Shaping an antibody against a Streptomyces toxin

The starting design is an antibody Fv that lies against a mostly helical surface of its target, the cytotoxic translational repressor of a toxin-antitoxin system from Streptomyces jumonjinensis (possibly one domain of it). Every structure and effect on binding here is a computed estimate, and none has been measured.

Target: MTWRVIIPTDFQQRIWDLPPGPRSALHDFVAERLRIDPHAATSPYGQDPGGPVQVRTAAVGPLITAWIVSAKSGDITLVELVHAG

Starting design: VH: EVQLVQSGAEVKKPGSSVKVSCKASGYTFTDYDINWVRQAPGQGLEWMGEIVLKAELIFYAQKFQGRVTITADKSTSTAYMELSSLRSEDTAVYYCARNLTDRYEDNYFGYWGQGTTVTVSS VL: DIQMTQSPSSLSASVGDRVTITCRISENIDNYLAWYQQKPGKAPKLLIYAADNLEDGVPSRFSGSGSGTDFTLTISSLQPEDFATYYCQHYWKLPLTFGQGTKLEIK

Co-folded model of the target and the binder:
């Protein structure tokens, strides 16, 4: 299955404002882990019943991220990005 | 030898669109970012956006958001930039450029296409 | 957006002269700065990255210095092929921006 990562417009600006280190770490995470095997790259958020559309989380260096992973569409959508630093 | 070869010059009318191609060779296309930079006659350089091929992510300069579309065809190792709703101030040479390294933080350009002149006649 | 101001905008110099070009940046960009040379009708050519790292194949008469908000490109002994326009560019954050350019002309 070919996964597509979607960064909504509002999140694009937040990524732009990241320092180079965290920004690069996010790009590496997407390229090398998330789009390859999103379920291995992330953890379930809260009570996840294991359906075809899940909310999942990952720590990426100093970033806390959340994604909607849809096995139906093959889309992975960024829905939360917090820079802890 | 890394090469970026761009499509030929274009003359366009206001309100139309242009699509510039950038064919890459001499390296693994999907390992490096492609950036688009333009230069109006007698003016400086202006960054338009990038495609991060490893991640399949695309970022646009806010000035061009809504008018520019950056794409790539991995099977032909070709990147594209399409600019719509053209105006006379869009008259410029358009460059594709590859980052020198495959590190995302190294957003400086070691390899450039030859440039594509787009003229928008008012 | 990060604003970049080059000084001077243009200058005339003779072969053999020492030339300095400065780039002042609107915020601290650490060493995330590159310098380019551009000749008429040609694409820019990378000279220096990370403020002071000389790109392979660039003559040693070119050097860069500075950090934070003030950066300098120096040509220690100007050669005929060095007459061009020079640009600084930051890569601290997006959008990437360039200085307005410095045109170096033969006296």
């Amino acid at each position: 299955m070919t996964w597509r990562v979607i960064i909504p417009t509002d999140f694009q600006q937040r990524i732009w404002d990241l320092p180079p280190g965290p920004r690069s770490a996010l790009h590496d995470f997407v390229a090398e882990r998330l789009r390859i095997d999103p379920h291995a790259a992330t953890s379930p958020y809260g009570q996840d019943p294991g359906g075809p559309v899940q909310v999942r989380t990952a720590a990426v260096g100093p970033l806390i991220t959340a994604w909607i992973v849809s096995a139906k569409s093959g889309d992975i959508t960024l829905v939360e990005l917090v820079h802890a630093g | 030898e890394v090469q970026l070869v761009q499509s030929g010059a274009e003359v366009k009318k206001p309100g139309s669109s242009v699509k510039v191609s950038c064919k890459a060779s001499g390296y693994t296309f999907t390992d490096y970012d492609i950036n688009w930079v333009r230069q109006a006659p007698g003016q400086g350089l202006e960054w338009m956006g990038e495609i991060v091929l490893k991640a399949e992510l695309i970022f646009y300069a806010q000035k061009f958001q809504g008018r520019v579309t950056i794409t790539a065809d991995k099977s032909t190792s070709t990147a594209y930039m399409e600019l719509s709703s053209l105006r006379s101030e869009d008259t410029a040479v358009y460059y594709c450029a590859r980052n020198l390294t495959d590190r995302y933080e190294d957003n400086y350009f070691g390899y450039w296409g030859q440039g594509t002149t787009v003229t928008v006649s008012s | 957006d990060i604003q970049m101001t080059q000084s001077p905008s243009s200058l005339s110099a003779s072969v053999g002269d020492r030339v300095t070009i400065t780039c002042r940046i609107s915020e601290n960009i650490d060493n995330y700065l590159a310098w380019y040379q551009q000749k008429p009708g040609k694409a820019p050519k990378l000279l220096i990255y990370a403020a002071d790292n000389l790109e392979d194949g660039v003559p040693s008469r070119f050097s860069g210095s500075g950090s934070g908000t003030d950066f300098t490109l120096t040509i220690s002994s100007l050669q005929p092929e060095d007459f061009a326009t020079y640009y600084c560019q930051h890569y601290w954050k997006l959008p990437l921006t360039f200085g307005q350019g410095t045109k170096l002309e033969i006296k």

Numbering is sequential along each chain. Antibody residues are marked heavy or light; all others belong to the target.

In CDR-H2, heavy Val52 touches His27, heavy Ala55 rests on Val30 and Ala31, and heavy Glu56 forms a salt bridge with Arg35, which also lies near the like charge of heavy Lys74. Heavy Leu57 reaches Val5 and Ile7, while heavy Phe59 sits among Gln12, Ile15, Trp16 and His27. From CDR-H3, heavy Tyr104 covers Ser24, His27 and Asp28. Heavy Trp47, light Leu94 and light Pro95 surround Trp16. Light Tyr32 and light Trp92 meet Pro20, and the latter makes a backbone hydrogen bond to Arg23.

1. Q: What happens with heavy Glu56→Gln and heavy Phe59→Tyr? A: The modelled interface improves, and both substitutions are carried forward. Heavy Gln56 still leans on Arg35, without the salt bridge. Heavy Tyr59 gives up Trp16, which heavy Gln62 now touches, but gains a hydrogen bond to His27. Light Trp92 loses its bond to Arg23. A hydroxyl plausibly suits the polar histidine, though either substitution could be responsible.

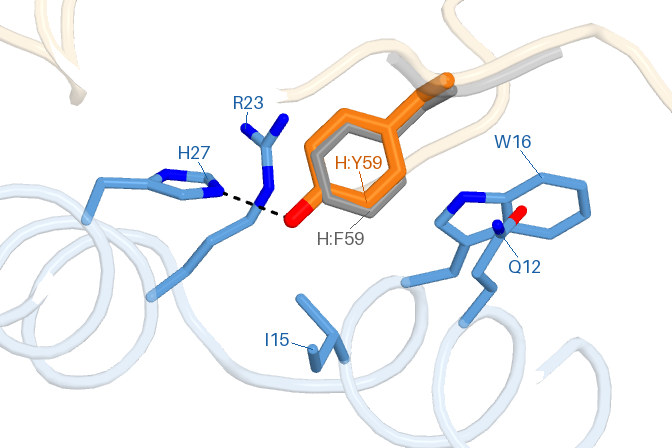
Heavy Phe59→Tyr beside Gln12, Ile15, Trp16 and His27, with the old side chain gray, the new one orange and target residues blue. Throughout, dashed lines are the polar contacts of just the one model drawn; the discussion ignores those that don't recur across predictions.

2. Q: How does the design respond to heavy Tyr104→Arg with light Asp52→Asn? A: The modelled interface deteriorates, so the round 1 design stays. Heavy Arg104 keeps Ser24 and His27 but loses Asp28, despite their opposite charges, and heavy Glu105 loses a hydrogen bond to Ser24. Light position 52 makes no lasting contact either way, so the missing ring is the likelier cause.

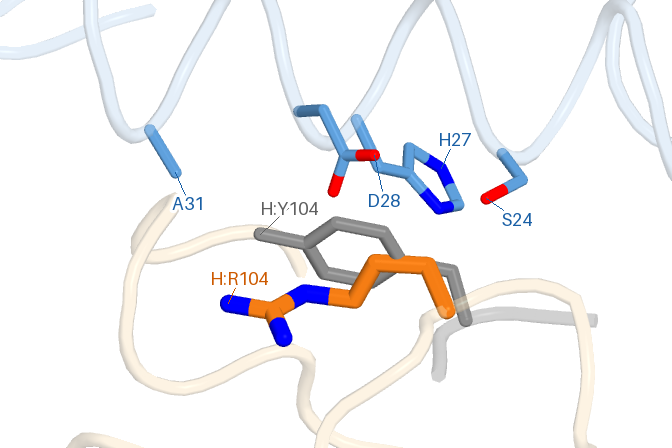
Heavy Tyr104→Arg with Ser24, His27, Asp28 and Ala31.

3. Q: What does heavy Leu57→Arg do on its own? A: It makes the modelled interface deteriorate sharply. The leucine lies against Ile7, whereas the variant has no reliable placement on the target. A long, charged side chain probably fits poorly in this hydrophobic patch.

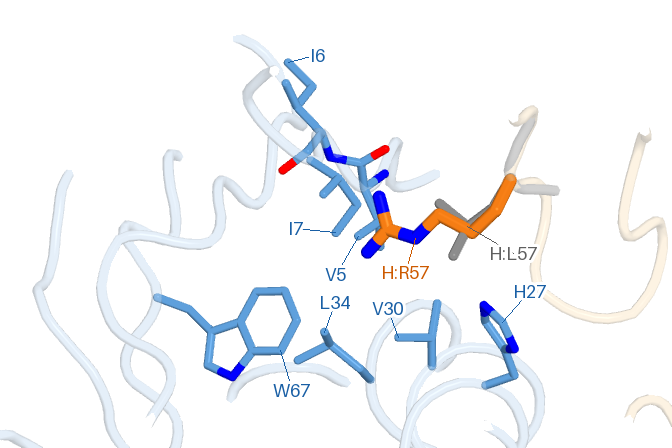
Heavy Leu57→Arg overlaid on the earlier design's pose, near Val5, Ile7, His27 and Val30.

4. Q: What follows from heavy Ala55→Gly and light Trp92→Tyr? A: The modelled interface deteriorates greatly, and the prediction no longer settles on a pose. Heavy Ala55 normally touches Val30 and Ala31, and light Trp92 covers Pro19 and Pro20. Both substitutions remove nonpolar surface, and glycine may also loosen the loop, but their effects cannot be separated.

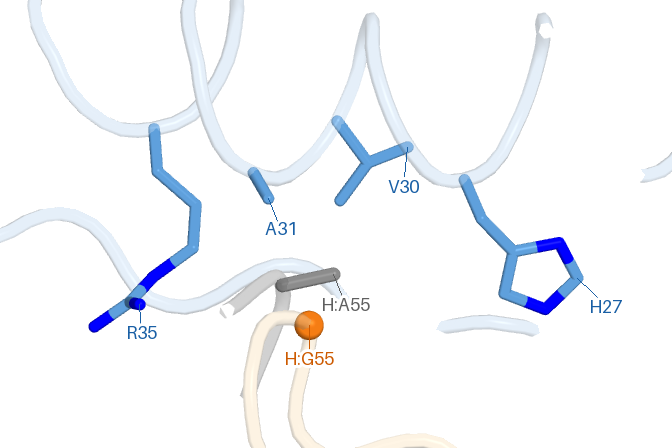
Heavy Ala55→Gly with His27, Val30, Ala31 and Arg35.

5. Q: What about heavy Leu57→Val together with heavy Ile58→Val? A: The modelled interface deteriorates severely, leaving no dependable pose. Heavy Ile58 only grazes Gln12, so suspicion falls more on heavy position 57, where valine may be too short to reach Ile7.

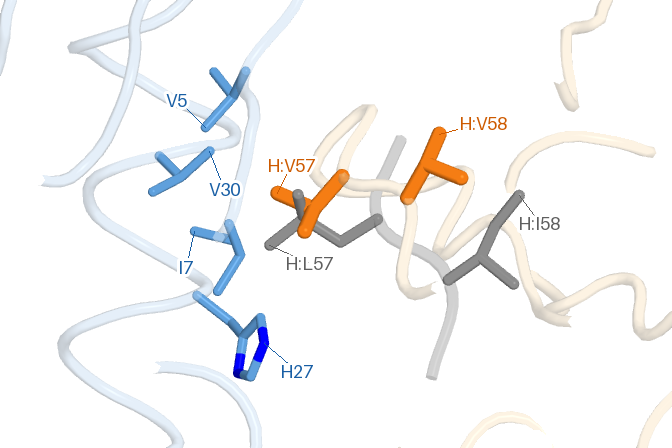
Heavy Leu57→Val and heavy Ile58→Val near Val5, Ile7, His27 and Val30.

6. Q: Where do heavy Ala55→Thr and light Tyr91→Arg lead? A: To a large deterioration in the modelled interface. Heavy Thr55 adds His27 to the alanine's contacts, and light position 91 goes from brushing Pro20 to brushing Trp16 and Arg23. The antibody shifts, forming some new contacts but parting heavy Tyr59 from Ile15, heavy Gln62 from Trp16 and heavy Glu105 from Ser24. Crowding by threonine or a positive charge near Arg23 could be the cause.

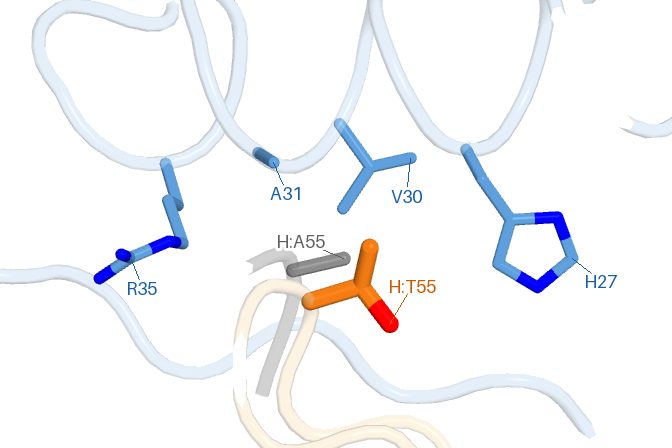
Heavy Ala55→Thr with His27, Val30, Ala31 and Arg35.

7. Q: How do heavy Glu50→Tyr and light Tyr32→Trp fare? A: The modelled interface improves, making this the best design so far. Heavy position 50 trades a salt bridge with Arg23 for packing and a hydrogen bond with Trp16. Light Trp32 keeps the Pro20 contact with a broader ring. Heavy Tyr60 gains a backbone hydrogen bond to Gln12, while heavy Tyr59 leaves Ile15 and heavy Gln62 leaves Trp16. Aromatic rings pack well against both tryptophan and proline, so either substitution may help.

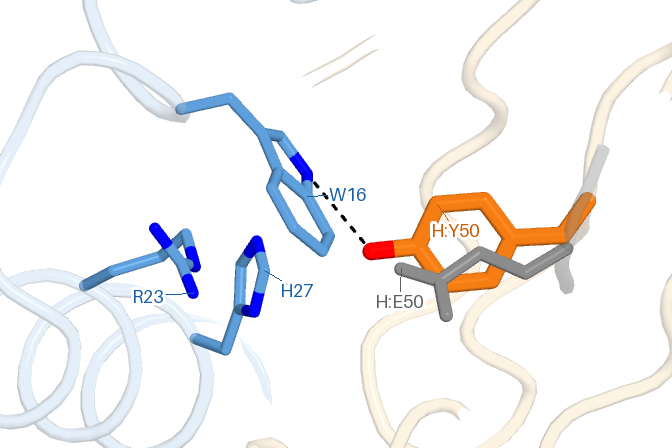
Heavy Glu50→Tyr with Trp16, Arg23 and His27.

8. Q: What is the effect of heavy Leu57→Phe with heavy Tyr104→Phe? A: The modelled interface deteriorates markedly, and the round 7 design stands. In that design, heavy Leu57 touches Val5, Ile7 and Val30, and heavy Tyr104 hydrogen-bonds to Asp28. Heavy Phe57 exchanges Val5 for His27. Heavy Phe104 adds Ala31 but has no hydroxyl for Asp28, and the heavy Tyr60 bond to Gln12 also disappears. Both altered fit and lost hydrogen bonds may contribute.

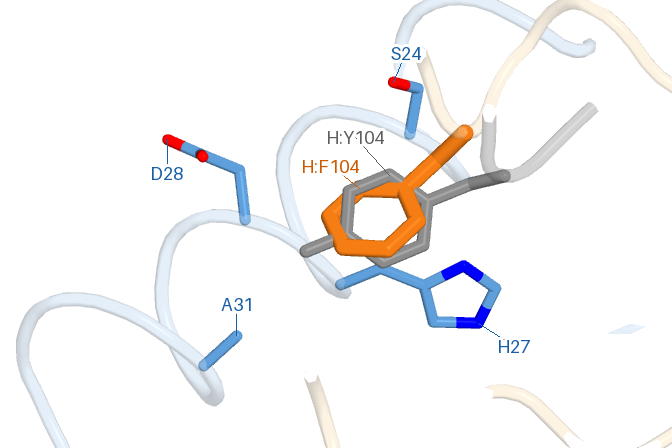
Heavy Tyr104→Phe with Ser24, His27, Asp28 and Ala31.

9. Q: And heavy Tyr59→Phe combined with heavy Tyr104→Leu? A: Here the modelled interface deteriorates steeply, with no trustworthy pose. Heavy Tyr59 otherwise nestles among Gln12, Trp16 and His27. The pair removes its hydrogen bond to His27, along with the ring and hydroxyl that heavy Tyr104 offers Asp28, perhaps weakening two anchors at once.

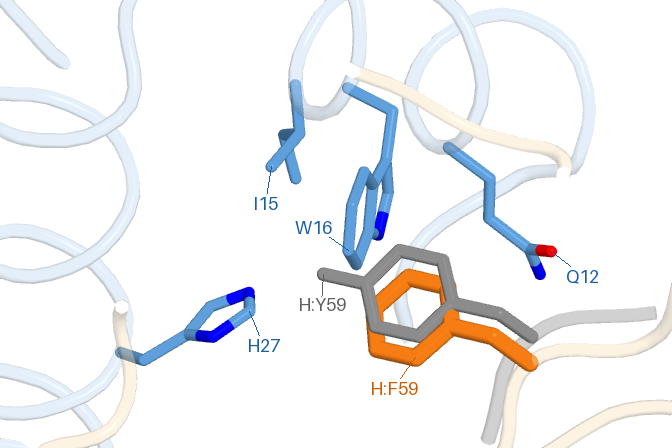
Heavy Tyr59→Phe with Gln12, Ile15, Trp16 and His27.

10. Q: What does heavy Tyr104→Trp do alone? A: The modelled interface deteriorates. Tryptophan keeps Ser24, His27 and Asp28 and adds Ala31, while heavy Lys54 gains a backbone hydrogen bond to Arg35. The hydrogen bond to Asp28 is gone, however, which suggests that it matters more than extra ring surface.

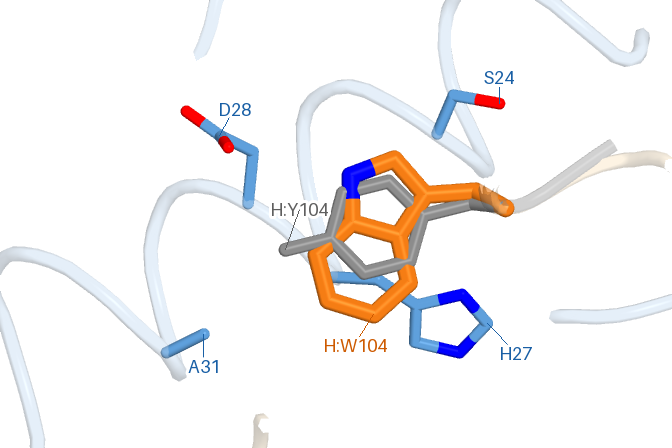
Heavy Tyr104→Trp with Ser24, His27, Asp28 and Ala31.

11. Q: What about heavy Tyr59→Phe by itself? A: With this one substitution, the modelled interface deteriorates. Phenylalanine keeps Gln12 and Trp16 and picks up Ile15, but loses both packing and hydrogen bonding with His27, which heavy Val52 now touches. This isolates the value of the hydroxyl. The decline is smaller than in round 9, implying that heavy Leu104 adds to the damage there.

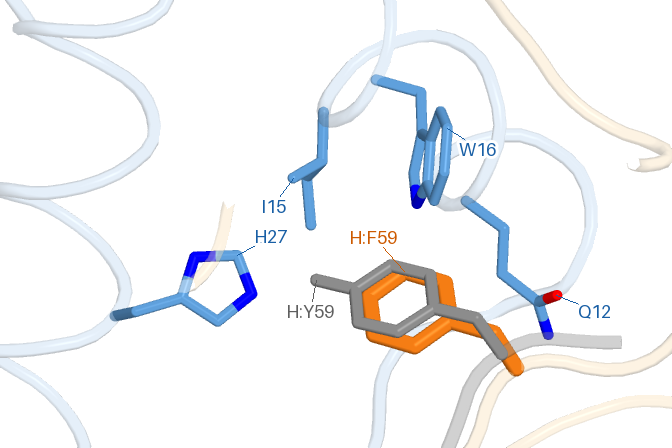
Heavy Tyr59→Phe among Gln12, Ile15, Trp16 and His27.

12. Q: How does heavy Tyr59→Leu compare with the best design so far? A: The modelled interface deteriorates drastically, and the antibody's position becomes uncertain. Leucine lacks the ring as well as the hydroxyl, and probably cannot span Gln12, Trp16 and His27.

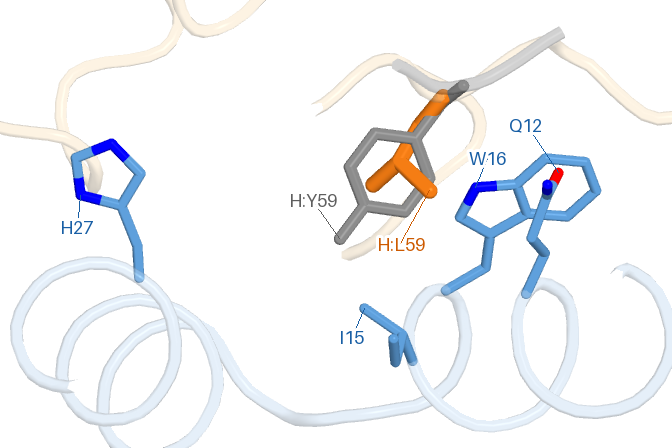
Heavy Tyr59→Leu with Gln12, Ile15, Trp16 and His27.

13. Q: What comes of heavy Ala55→Tyr and heavy Gln56→Asp? A: A large deterioration of the modelled interface, with no convincing pose. Aspartate might in principle pair with Arg35, where heavy Gln56 rests, but tyrosine may be too bulky for the alanine's place against Val30 and Ala31. Neither is tested separately.

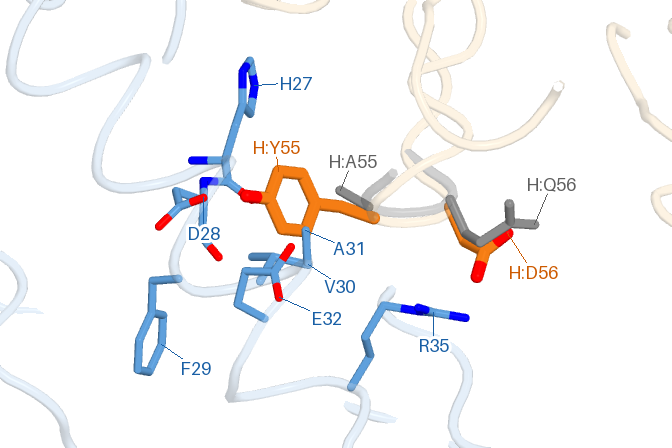
Heavy Ala55→Tyr and heavy Gln56→Asp overlaid on the earlier design's pose, near Val30, Ala31, Glu32 and Arg35.

14. Q: What happens with heavy Tyr59→His? A: The modelled interface deteriorates greatly. Histidine hydrogen-bonds to both Trp16 and His27, yet of the tyrosine's three packing partners it keeps only Trp16. Heavy Tyr60 loses its bond to Gln12, and small gains elsewhere do not compensate. Considered with phenylalanine and leucine, this suggests that the site needs tyrosine's size and polar tip together.

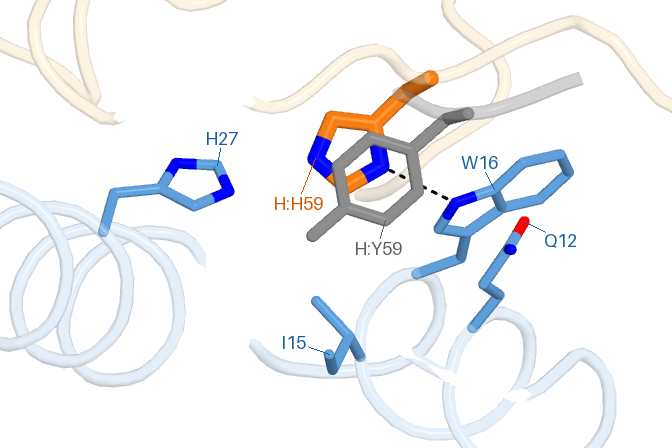
Heavy Tyr59→His with Gln12, Ile15, Trp16 and His27.

15. Q: How do light Leu94→Phe and light Leu96→Tyr behave in CDR-L3? A: They cause the modelled interface to deteriorate sharply. Both leucines touch Trp16. Light Phe94 still does, but light Tyr96 has no consistent contact, and the heavy Tyr60 bond to Gln12 is lost. Two larger rings may overfill the space around Trp16.

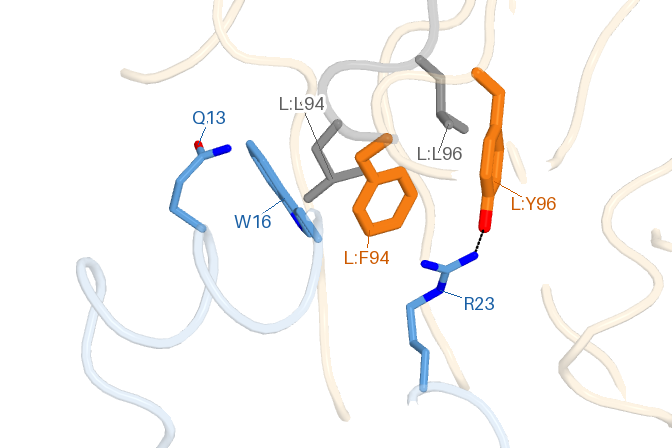
Light Leu94→Phe and light Leu96→Tyr near Gln13, Trp16 and Arg23.

16. Q: What results from heavy Ala55→Trp with light Leu94→Lys? A: The modelled interface deteriorates severely, and no pose can be trusted. One substitution brings a large ring to the spot facing Val30 and Ala31, and the other replaces a hydrophobic partner of Trp16 with a charged one. Either could be disruptive.

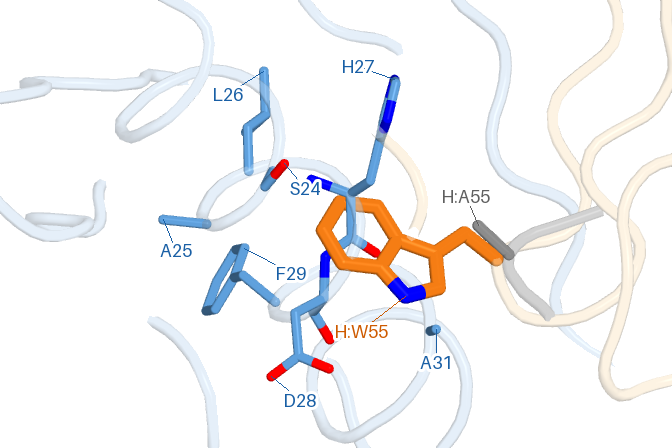
Heavy Ala55→Trp overlaid on the earlier design's pose, near Ser24, His27, Asp28 and Ala31.

17. Q: What does light Leu94→Pro do? A: The modelled interface improves, and the substitution is kept. Proline lies against Trp16 as leucine does. The clearer change is at heavy Glu105, which gives up its hydrogen bond to Ser24 for one to His27, plus packing and a salt bridge with Arg23. Proline's compact, rigid ring may steady CDR-L3 and let the antibody settle differently, though that link is an inference.

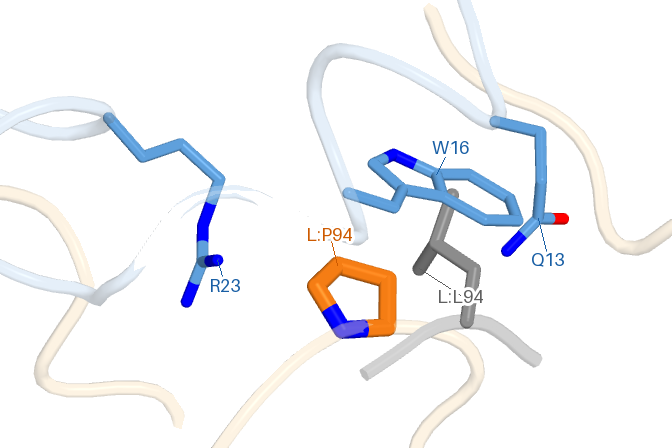
Light Leu94→Pro with Gln13, Trp16 and Arg23.

The round 17 design is the best overall, with a confidently modelled interface that is greatly improved over the start. It carries heavy Glu50→Tyr, heavy Glu56→Gln, heavy Phe59→Tyr, light Tyr32→Trp and light Leu94→Pro.

Final design: VH: EVQLVQSGAEVKKPGSSVKVSCKASGYTFTDYDINWVRQAPGQGLEWMGYIVLKAQLIYYAQKFQGRVTITADKSTSTAYMELSSLRSEDTAVYYCARNLTDRYEDNYFGYWGQGTTVTVSS VL: DIQMTQSPSSLSASVGDRVTITCRISENIDNWLAWYQQKPGKAPKLLIYAADNLEDGVPSRFSGSGSGTDFTLTISSLQPEDFATYYCQHYWKPPLTFGQGTKLEIK

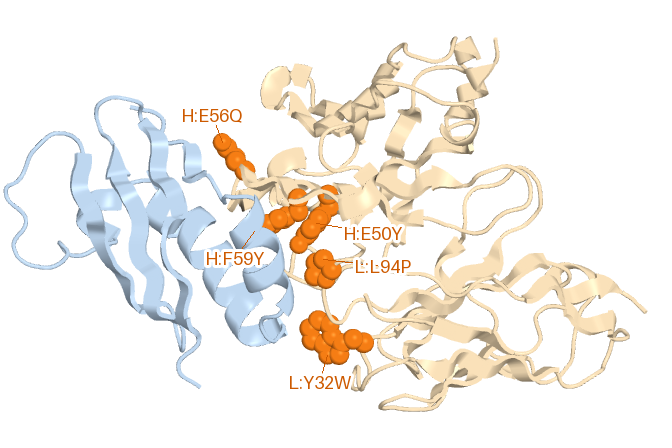
The whole final complex, with the target pale blue, the antibody pale orange and side chains that differ from the start as orange spheres.

What does this target want from a binder? The predictions favor two tyrosines that combine packing with a hydrogen bond: heavy Tyr59 across Gln12, Trp16 and His27, and heavy Tyr104 along Ser24, His27 and Asp28. They favor a medium hydrophobic side chain, heavy Leu57, at Val5, Ile7 and Val30. A small heavy Ala55 appears to suit Val30 and Ala31, although its replacements are only tested in pairs.

Trp16 is best served in the models by a snug nonpolar surround of heavy Trp47, light Pro94 and light Pro95, and Pro20 by the broad rings of light Trp32 and light Trp92. Heavy Tyr50 arrives with light Trp32 but is not among the final contacts, so its role is uncertain. Around these, salt bridges join heavy Glu105 to Arg23 and light Lys93 to Asp17, and backbone hydrogen bonds join heavy Lys54 to Arg35, heavy Tyr60 to Gln12 and light Trp92 to Arg23.

The predictions argue against replacing either anchoring tyrosine or putting a charge at heavy position 57 and, more tentatively, against adding bulk at heavy position 55 or light positions 94 and 96. They favor side chains that match the size and polarity of each site over those that merely touch more of the target.